An exposed strand edge, a helix that mixes greasy and charged side chains, and a tail rich in lysine and arginine: this site asks a binder to satisfy backbone hydrogen bonds, nonpolar surface and positive charge all at once. It belongs to the small ribosomal subunit protein uS9c from Bryopsidineae. Every structure and binding effect described here is computed, and none has been measured.

The target sequence: MLSKIGRRKTAIANVLIYEGNGEIVINDLDLETYMQYNPFCIHLINKPFSILGLEGKYRTIIKVSGGGLVGQAEASLLAVARVLEKLNPSYRLILKNKGYLTQNAREKERRKYGLKKARKAPQFSKR

The starting design, a 63-residue minibinder: PPKKISKKKLIKELEKEFRNDPDFPDYAALITDPNNPKLATLIFGYYDGEQKEIEFELVPDED

Predicted starting complex, target first:
């Protein structure tokens, strides 16, 4: 069982984060249920929030596919960390020191066969 | 000028698009400024692309 953040070749995670009550939902299930109550996976996904002191501040919705449960948890962690880094530049240093942001461009490039598809802005501007 | 939308409606539409649109950005976050609660910024991007931001002006929810 070798796993490294950002190296799960078959697991892909997409994440939407906004202010909320700290709930984490994965594939429409609460975190614990989706991760089959595996404490390692649950801890892994909670950890960026706890390290930054953001428990209870955000609602996180994650969509994962591919790989196994641990790989999906690792992909989710990477996605969450990248979003949290963008929320506040000071979070970047903390997350980088924990290894959550180590390699991104090469891993993304290998997974992005949909690049030539529409790079559309979200449709919320239709108002 | 920023588009006007209620926070509740914006979140509802974000979640709907996140679930249903296969081309939805790889990551997205909606941020409100505690010093300017009428302003929300959607940060989003693709893992292989540049991050982008869109600002929204939040209007009151209707419940």

The binder's first strand pairs with target V15 and I17, its helix lies across the neighbouring sheet, and its other strands reach the target's helix and tail. Every swap is in the binder, and each variant is built on and compared with the best design so far.

Do D26Q and I31Q disrupt the binder's association with the target? No, association is predicted to improve. In the first strand, D26 hydrogen bonds to target N14. The longer Q26 instead reaches the target helix, touching A79 and hydrogen bonding to R82, while the backbone of binder F24 and P25 takes over at N14. Q31 keeps isoleucine's contact with target L87 and adds a hydrogen bond to its backbone. Either amide could explain the gain, and both are carried forward.

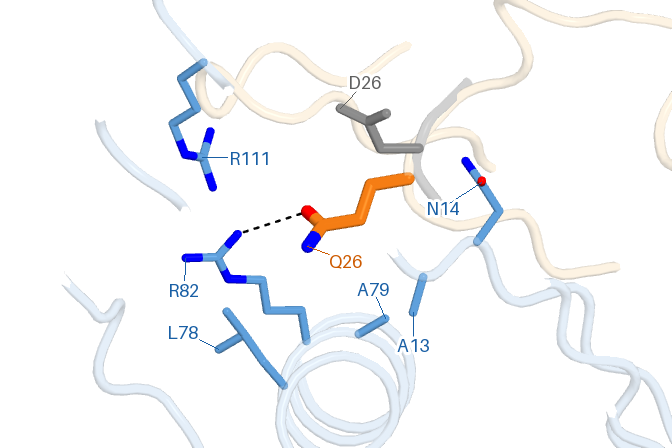
D26Q near target N14, A79 and R82, with the old side chain gray, the new one orange and target residues blue. Each close-up shows one of several predicted models, with close polar atoms joined by dashes; a bond that most other predictions lack is treated as absent in the text.

How would binding shift if the binder took on L14I and Q26I? It is predicted to weaken sharply. In the binder helix, I14 meets target L16 and F124 just as leucine does. I26 keeps the backbone pairing with target V15 but loses A79 and R82. A short, branched side chain with no polar tip makes position 26 the likelier cause.

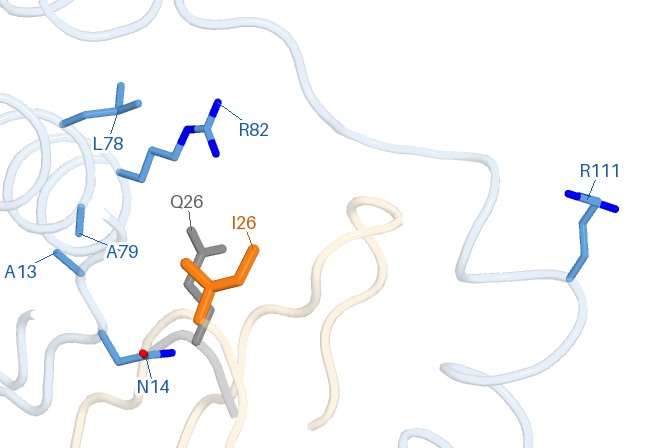
Q26I with target N14, A79 and R82.

How does the L14I, D48Y variant fare against the target? About equally, by prediction, so neither swap is kept. I14 again preserves leucine's contacts, and loop position 48 trades a contact with target L115 for one with G114. This apparent tolerance of L14I strengthens the suspicion against Q26I.

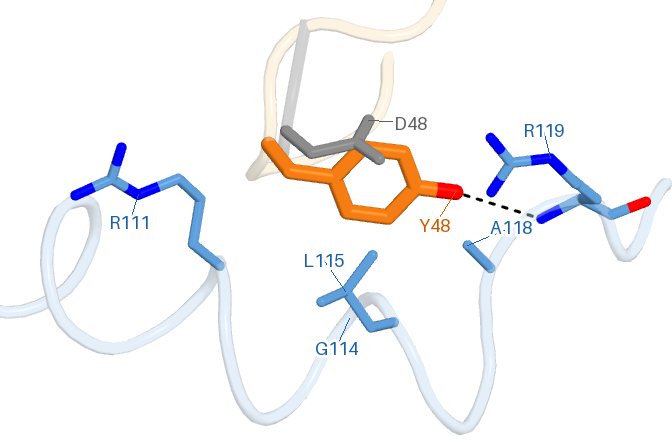
D48Y with target G114, L115 and R119.

Is the A28G, Y47F variant an improvement or a regression? A predicted improvement, and both swaps are carried forward. G28 pairs with target V15 and I17 through its backbone, as alanine does. Loop residue 47 loses its hydroxyl and its hydrogen bond to the backbone of target A13, and the ring settles against target I12. That nonpolar match may help, although the swaps are not tested separately.

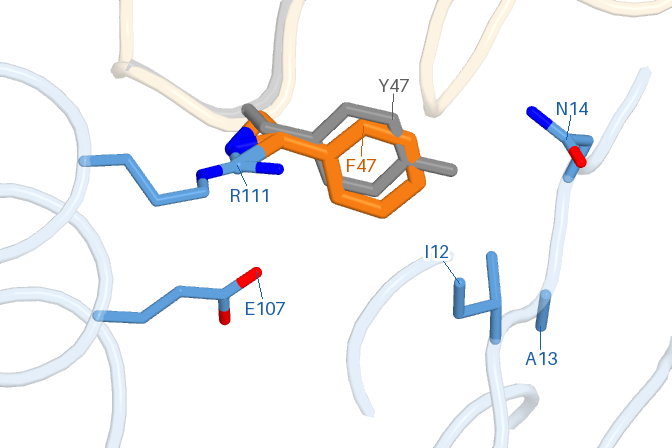
Y47F with target I12, A13 and R111.

Good or bad for binding: N35D with E50P? Bad, in the model. Loop position 35 has no lasting target contact in either form. E50, in the third strand, grazes target R119, whereas proline makes no contact and the binder shifts. Binder F18 loses target I62, and binder R19 ends up near the like charge of target R59.

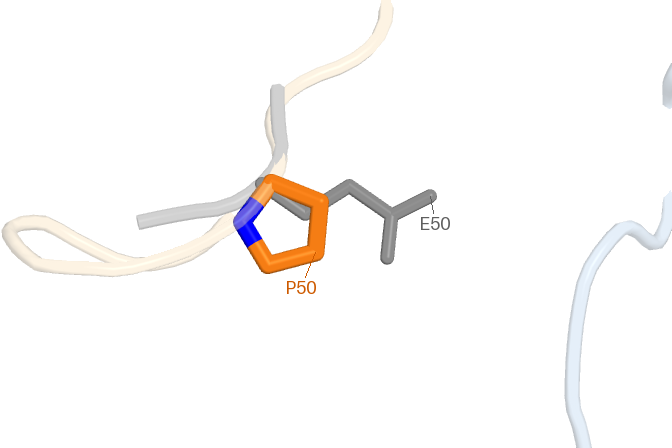
E50P, with the old binder laid onto the new pose and no target residue close enough to draw.

Do T32V and E50P disrupt association? Yes, it is predicted to suffer. At the end of the first strand, V32 rests against target E19, which threonine only brushes. P50 again loses target R119, and the binder shifts with much the same consequences. The shared proline is the natural suspect: it removes a negative charge near an arginine and restricts the strand's backbone.

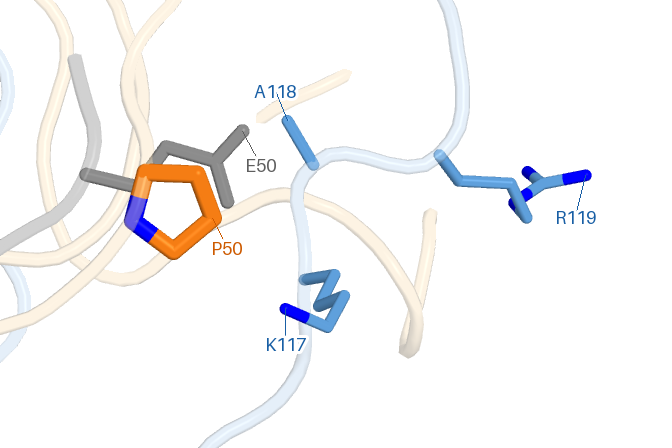
E50P with target K117, A118 and R119.

What would F24W and E53W do to binding? They would likely weaken it. In the loop before the first strand, W24 still touches target P122 but loses phenylalanine's backbone hydrogen bond to target N14. In the third strand, W53 gives up a salt bridge to target K86 and finds no new partner. Both bulky rings cost a polar contact, so either may be responsible.

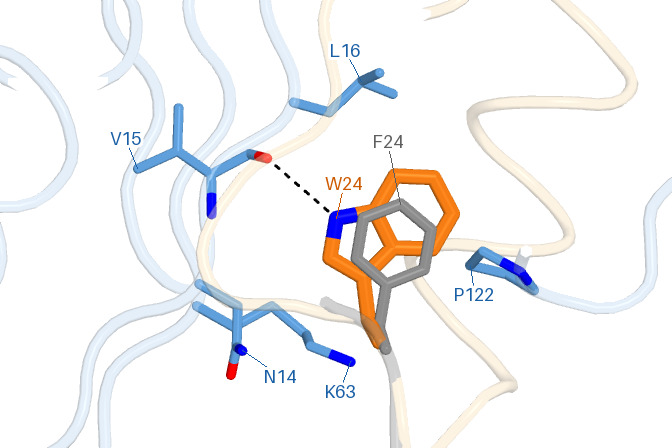
F24W with target N14, K63 and P122.

How does a variant with K3Y, E15F, E17V and F47E compare? It is predicted to fare far worse. Y3 removes a like charge near target K126, and V17 adds target A121 to its contact with P122. However, helix residue F15 forfeits glutamate's hydrogen bond to target Y18 and salt bridge to R59, gaining only nonpolar contacts. E47 leaves target I12 and merely grazes K108. These losses are plausible causes, but no swap can be singled out.

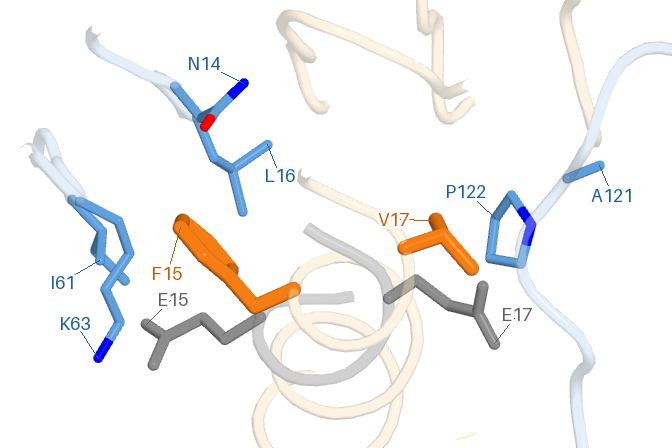
E15F and E17V with target L16, I61, K63, A121 and P122, the old binder laid onto the new pose.

In terms of binding, is G28A with T32V an improvement or a regression? Neither; it is predicted to perform on par and is set aside. A28 keeps the pairing with target V15 and I17, while V32 drops a marginal contact with target E19. Since alanine returns at little apparent cost, the earlier gain probably owes more to Y47F than to A28G.

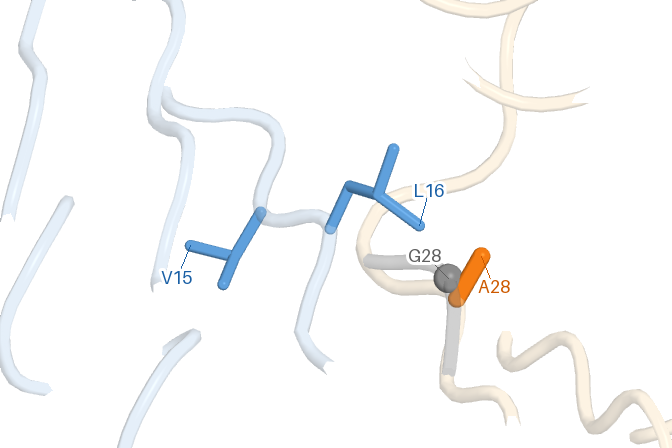
G28A with target V15 and L16.

Good or bad for binding: G28A with Q51V? Neither, by prediction, so the best design so far stays. Strand pairing at 28 is again unchanged. In the third strand, V51 loses glutamine's hydrogen bond to target K86 but still lies against it, suggesting that contact with the lysine's hydrocarbon stem is enough.

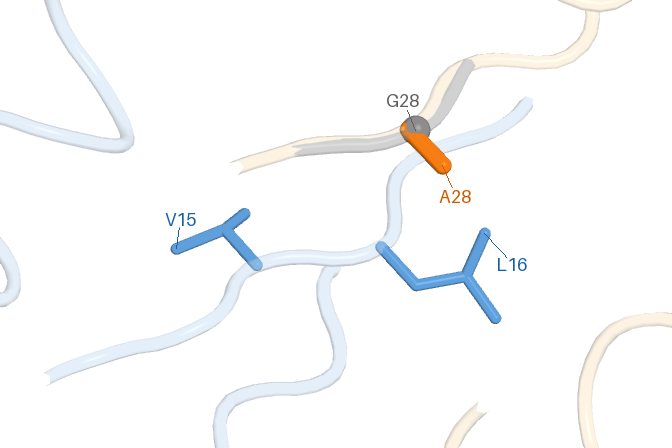
G28A beside target V15 and L16.

Do Y27F and Y46D disrupt association with the target? Yes, the model expects weaker association. In the first strand, F27 retains target V83 and K86 but loses R82. In the second, Y46 lies along target R119 and hydrogen bonds to the backbone of K120 and A121. Aspartate does none of this, and the binder shifts. A negative charge seems a poor substitute for the ring's reach, even beside a basic tail, though Y27F may contribute.

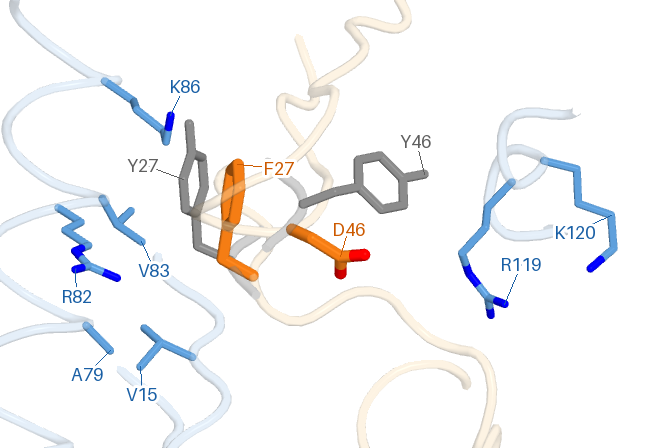
Y27F and Y46D with target R82, V83, K86, R119 and K120.

How would binding shift with Q26V and Y27F? It would probably weaken greatly. This time F27 keeps all of tyrosine's partners and adds target V15. V26 holds the backbone pairing but loses target A79 and R82. The resemblance to Q26I suggests that short, branched side chains cannot span the gap to the target helix.

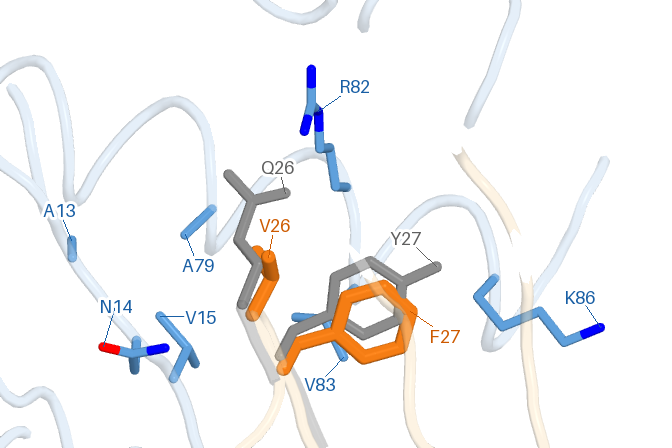
Y27F and Q26V with target V15, A79, R82, V83 and K86.

How does the I11V, Q26F variant fare? Worse, according to the prediction. In the binder helix, V11 still meets target Y18. F26 is long enough to reach target L78, A79 and R82, but cannot hydrogen bond to the arginine. Reach may explain why the drop is smaller than with isoleucine or valine at 26, and the missing amide why there is still a drop.

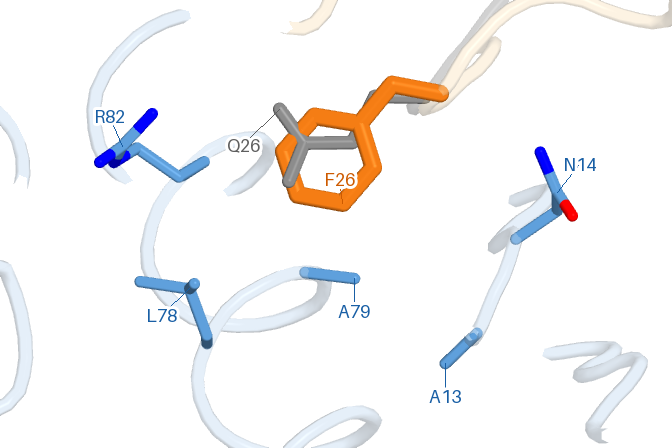
Q26F with target L78, A79 and R82.

Is the variant combining P1G, G28A, T32V and Q51V an improvement or a regression? A predicted improvement, and all four swaps are carried forward. Position 1 makes no lasting target contact as either residue. A28 keeps its pairing, V32 loses the slight touch on target E19, and V51 stays against target K86 without a hydrogen bond. The contacts do not explain the gain, and P1G is never tested alone.

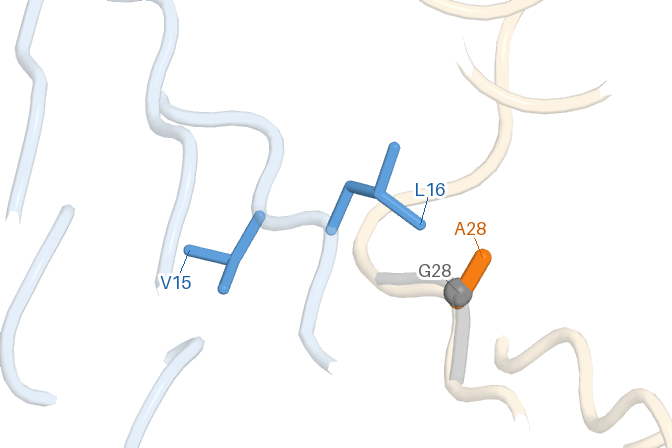
G28A next to target V15 and L16.

Good or bad for binding: K3S with L14W? Very bad, in the model. Near the binder's N-terminus, S3 loses a faint contact with target S125. W14 touches target L16 and F124 as leucine does, but binder F44 loses F124. Tryptophan may crowd a space that accommodates leucine or isoleucine.

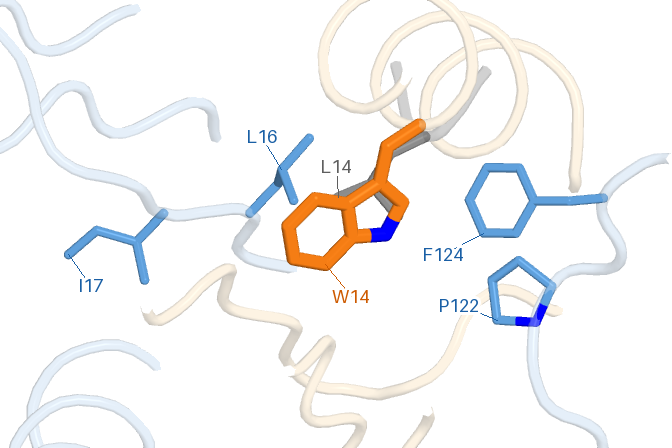
L14W with target L16, P122 and F124.

Do A28E and E53D disrupt association? Yes, severely by prediction, and the binder can no longer be placed reliably. Beforehand, A28 pairs with target V15 and I17, and E53 only skims target K86. A long, charged side chain in the paired strand could be hard to accommodate, but without a trustworthy structure this remains a guess.

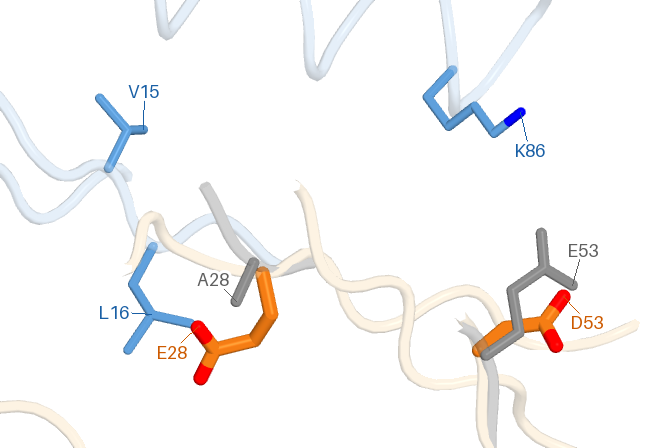
A28E and E53D with target V15, L16 and K86, the variant laid onto the earlier design's pose.

How would binding shift if the binder took on E17N, F18R, F24A and F56M? It would likely weaken a great deal. In the binder helix, F18 covers target N14 to L16 and I61 to K63. Arginine adds hydrogen bonds to N14 and I61 but loses V15 and I62. N17 loses target P122 and scarcely reaches F124, A24 loses the backbone bond to target N14, and M56, in the third strand, leaves F124. The new polar bonds apparently cannot repay so much lost packing, although the blame cannot be divided.

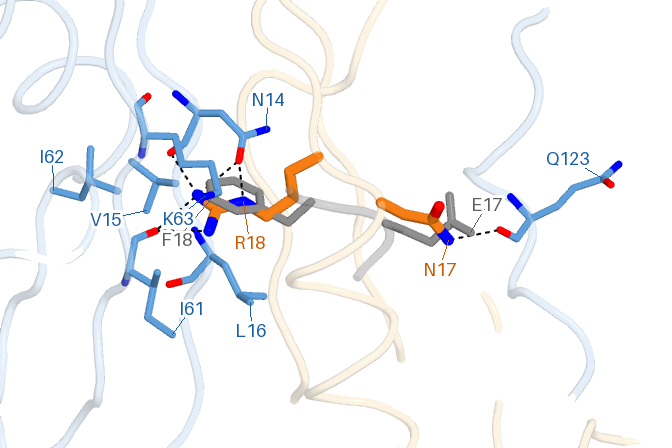
F18R and E17N with target N14, L16, I61 and K63.

The best design overall is the P1G, G28A, T32V, Q51V variant, which also carries D26Q, I31Q and Y47F. It has a confidently modelled interface and is predicted to bind far better than the start.

Its sequence: GPKKISKKKLIKELEKEFRNDPDFPQYAALQVDPNNPKLATLIFGYFDGEVKEIEFELVPDED

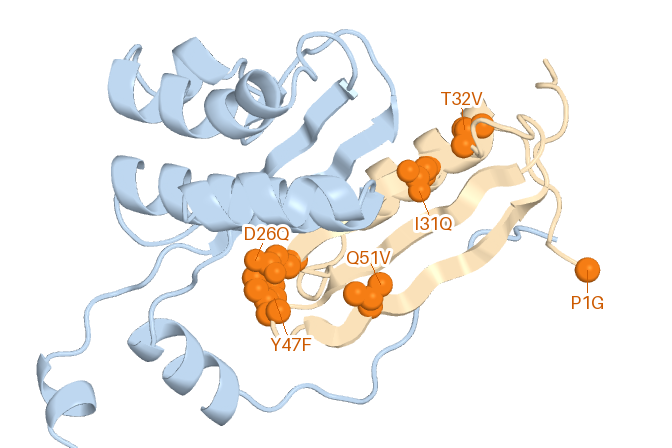
The final complex, with the target pale blue, the binder pale orange and side chains that differ from the start as orange spheres.

The predictions favor a binder whose positions 26, 28 and 30 pair with the target's strand edge at V15 and I17, with alanine or glycine at 28. Position 26 does best with glutamine, which is long and polar enough to reach target A79 and hydrogen bond to R82. Glutamine also appears to suit 31, beside target L87.

Around that strand, the favored designs keep F18 on the target sheet, E15 near target Y18, and leucine or isoleucine at 14 between target L16 and F124. They place F47 against target I12, Y46 and E50 by target R119, and F44 and F56 on target F124. Since swaps come in groups, these preferences are inferences. The predictions argue most consistently against nonpolar residues at 26 and proline at 50, and more tentatively against tryptophan at 14, 24 or 53, glutamate at 28, and charged replacements for the rings at 18, 46 and 47.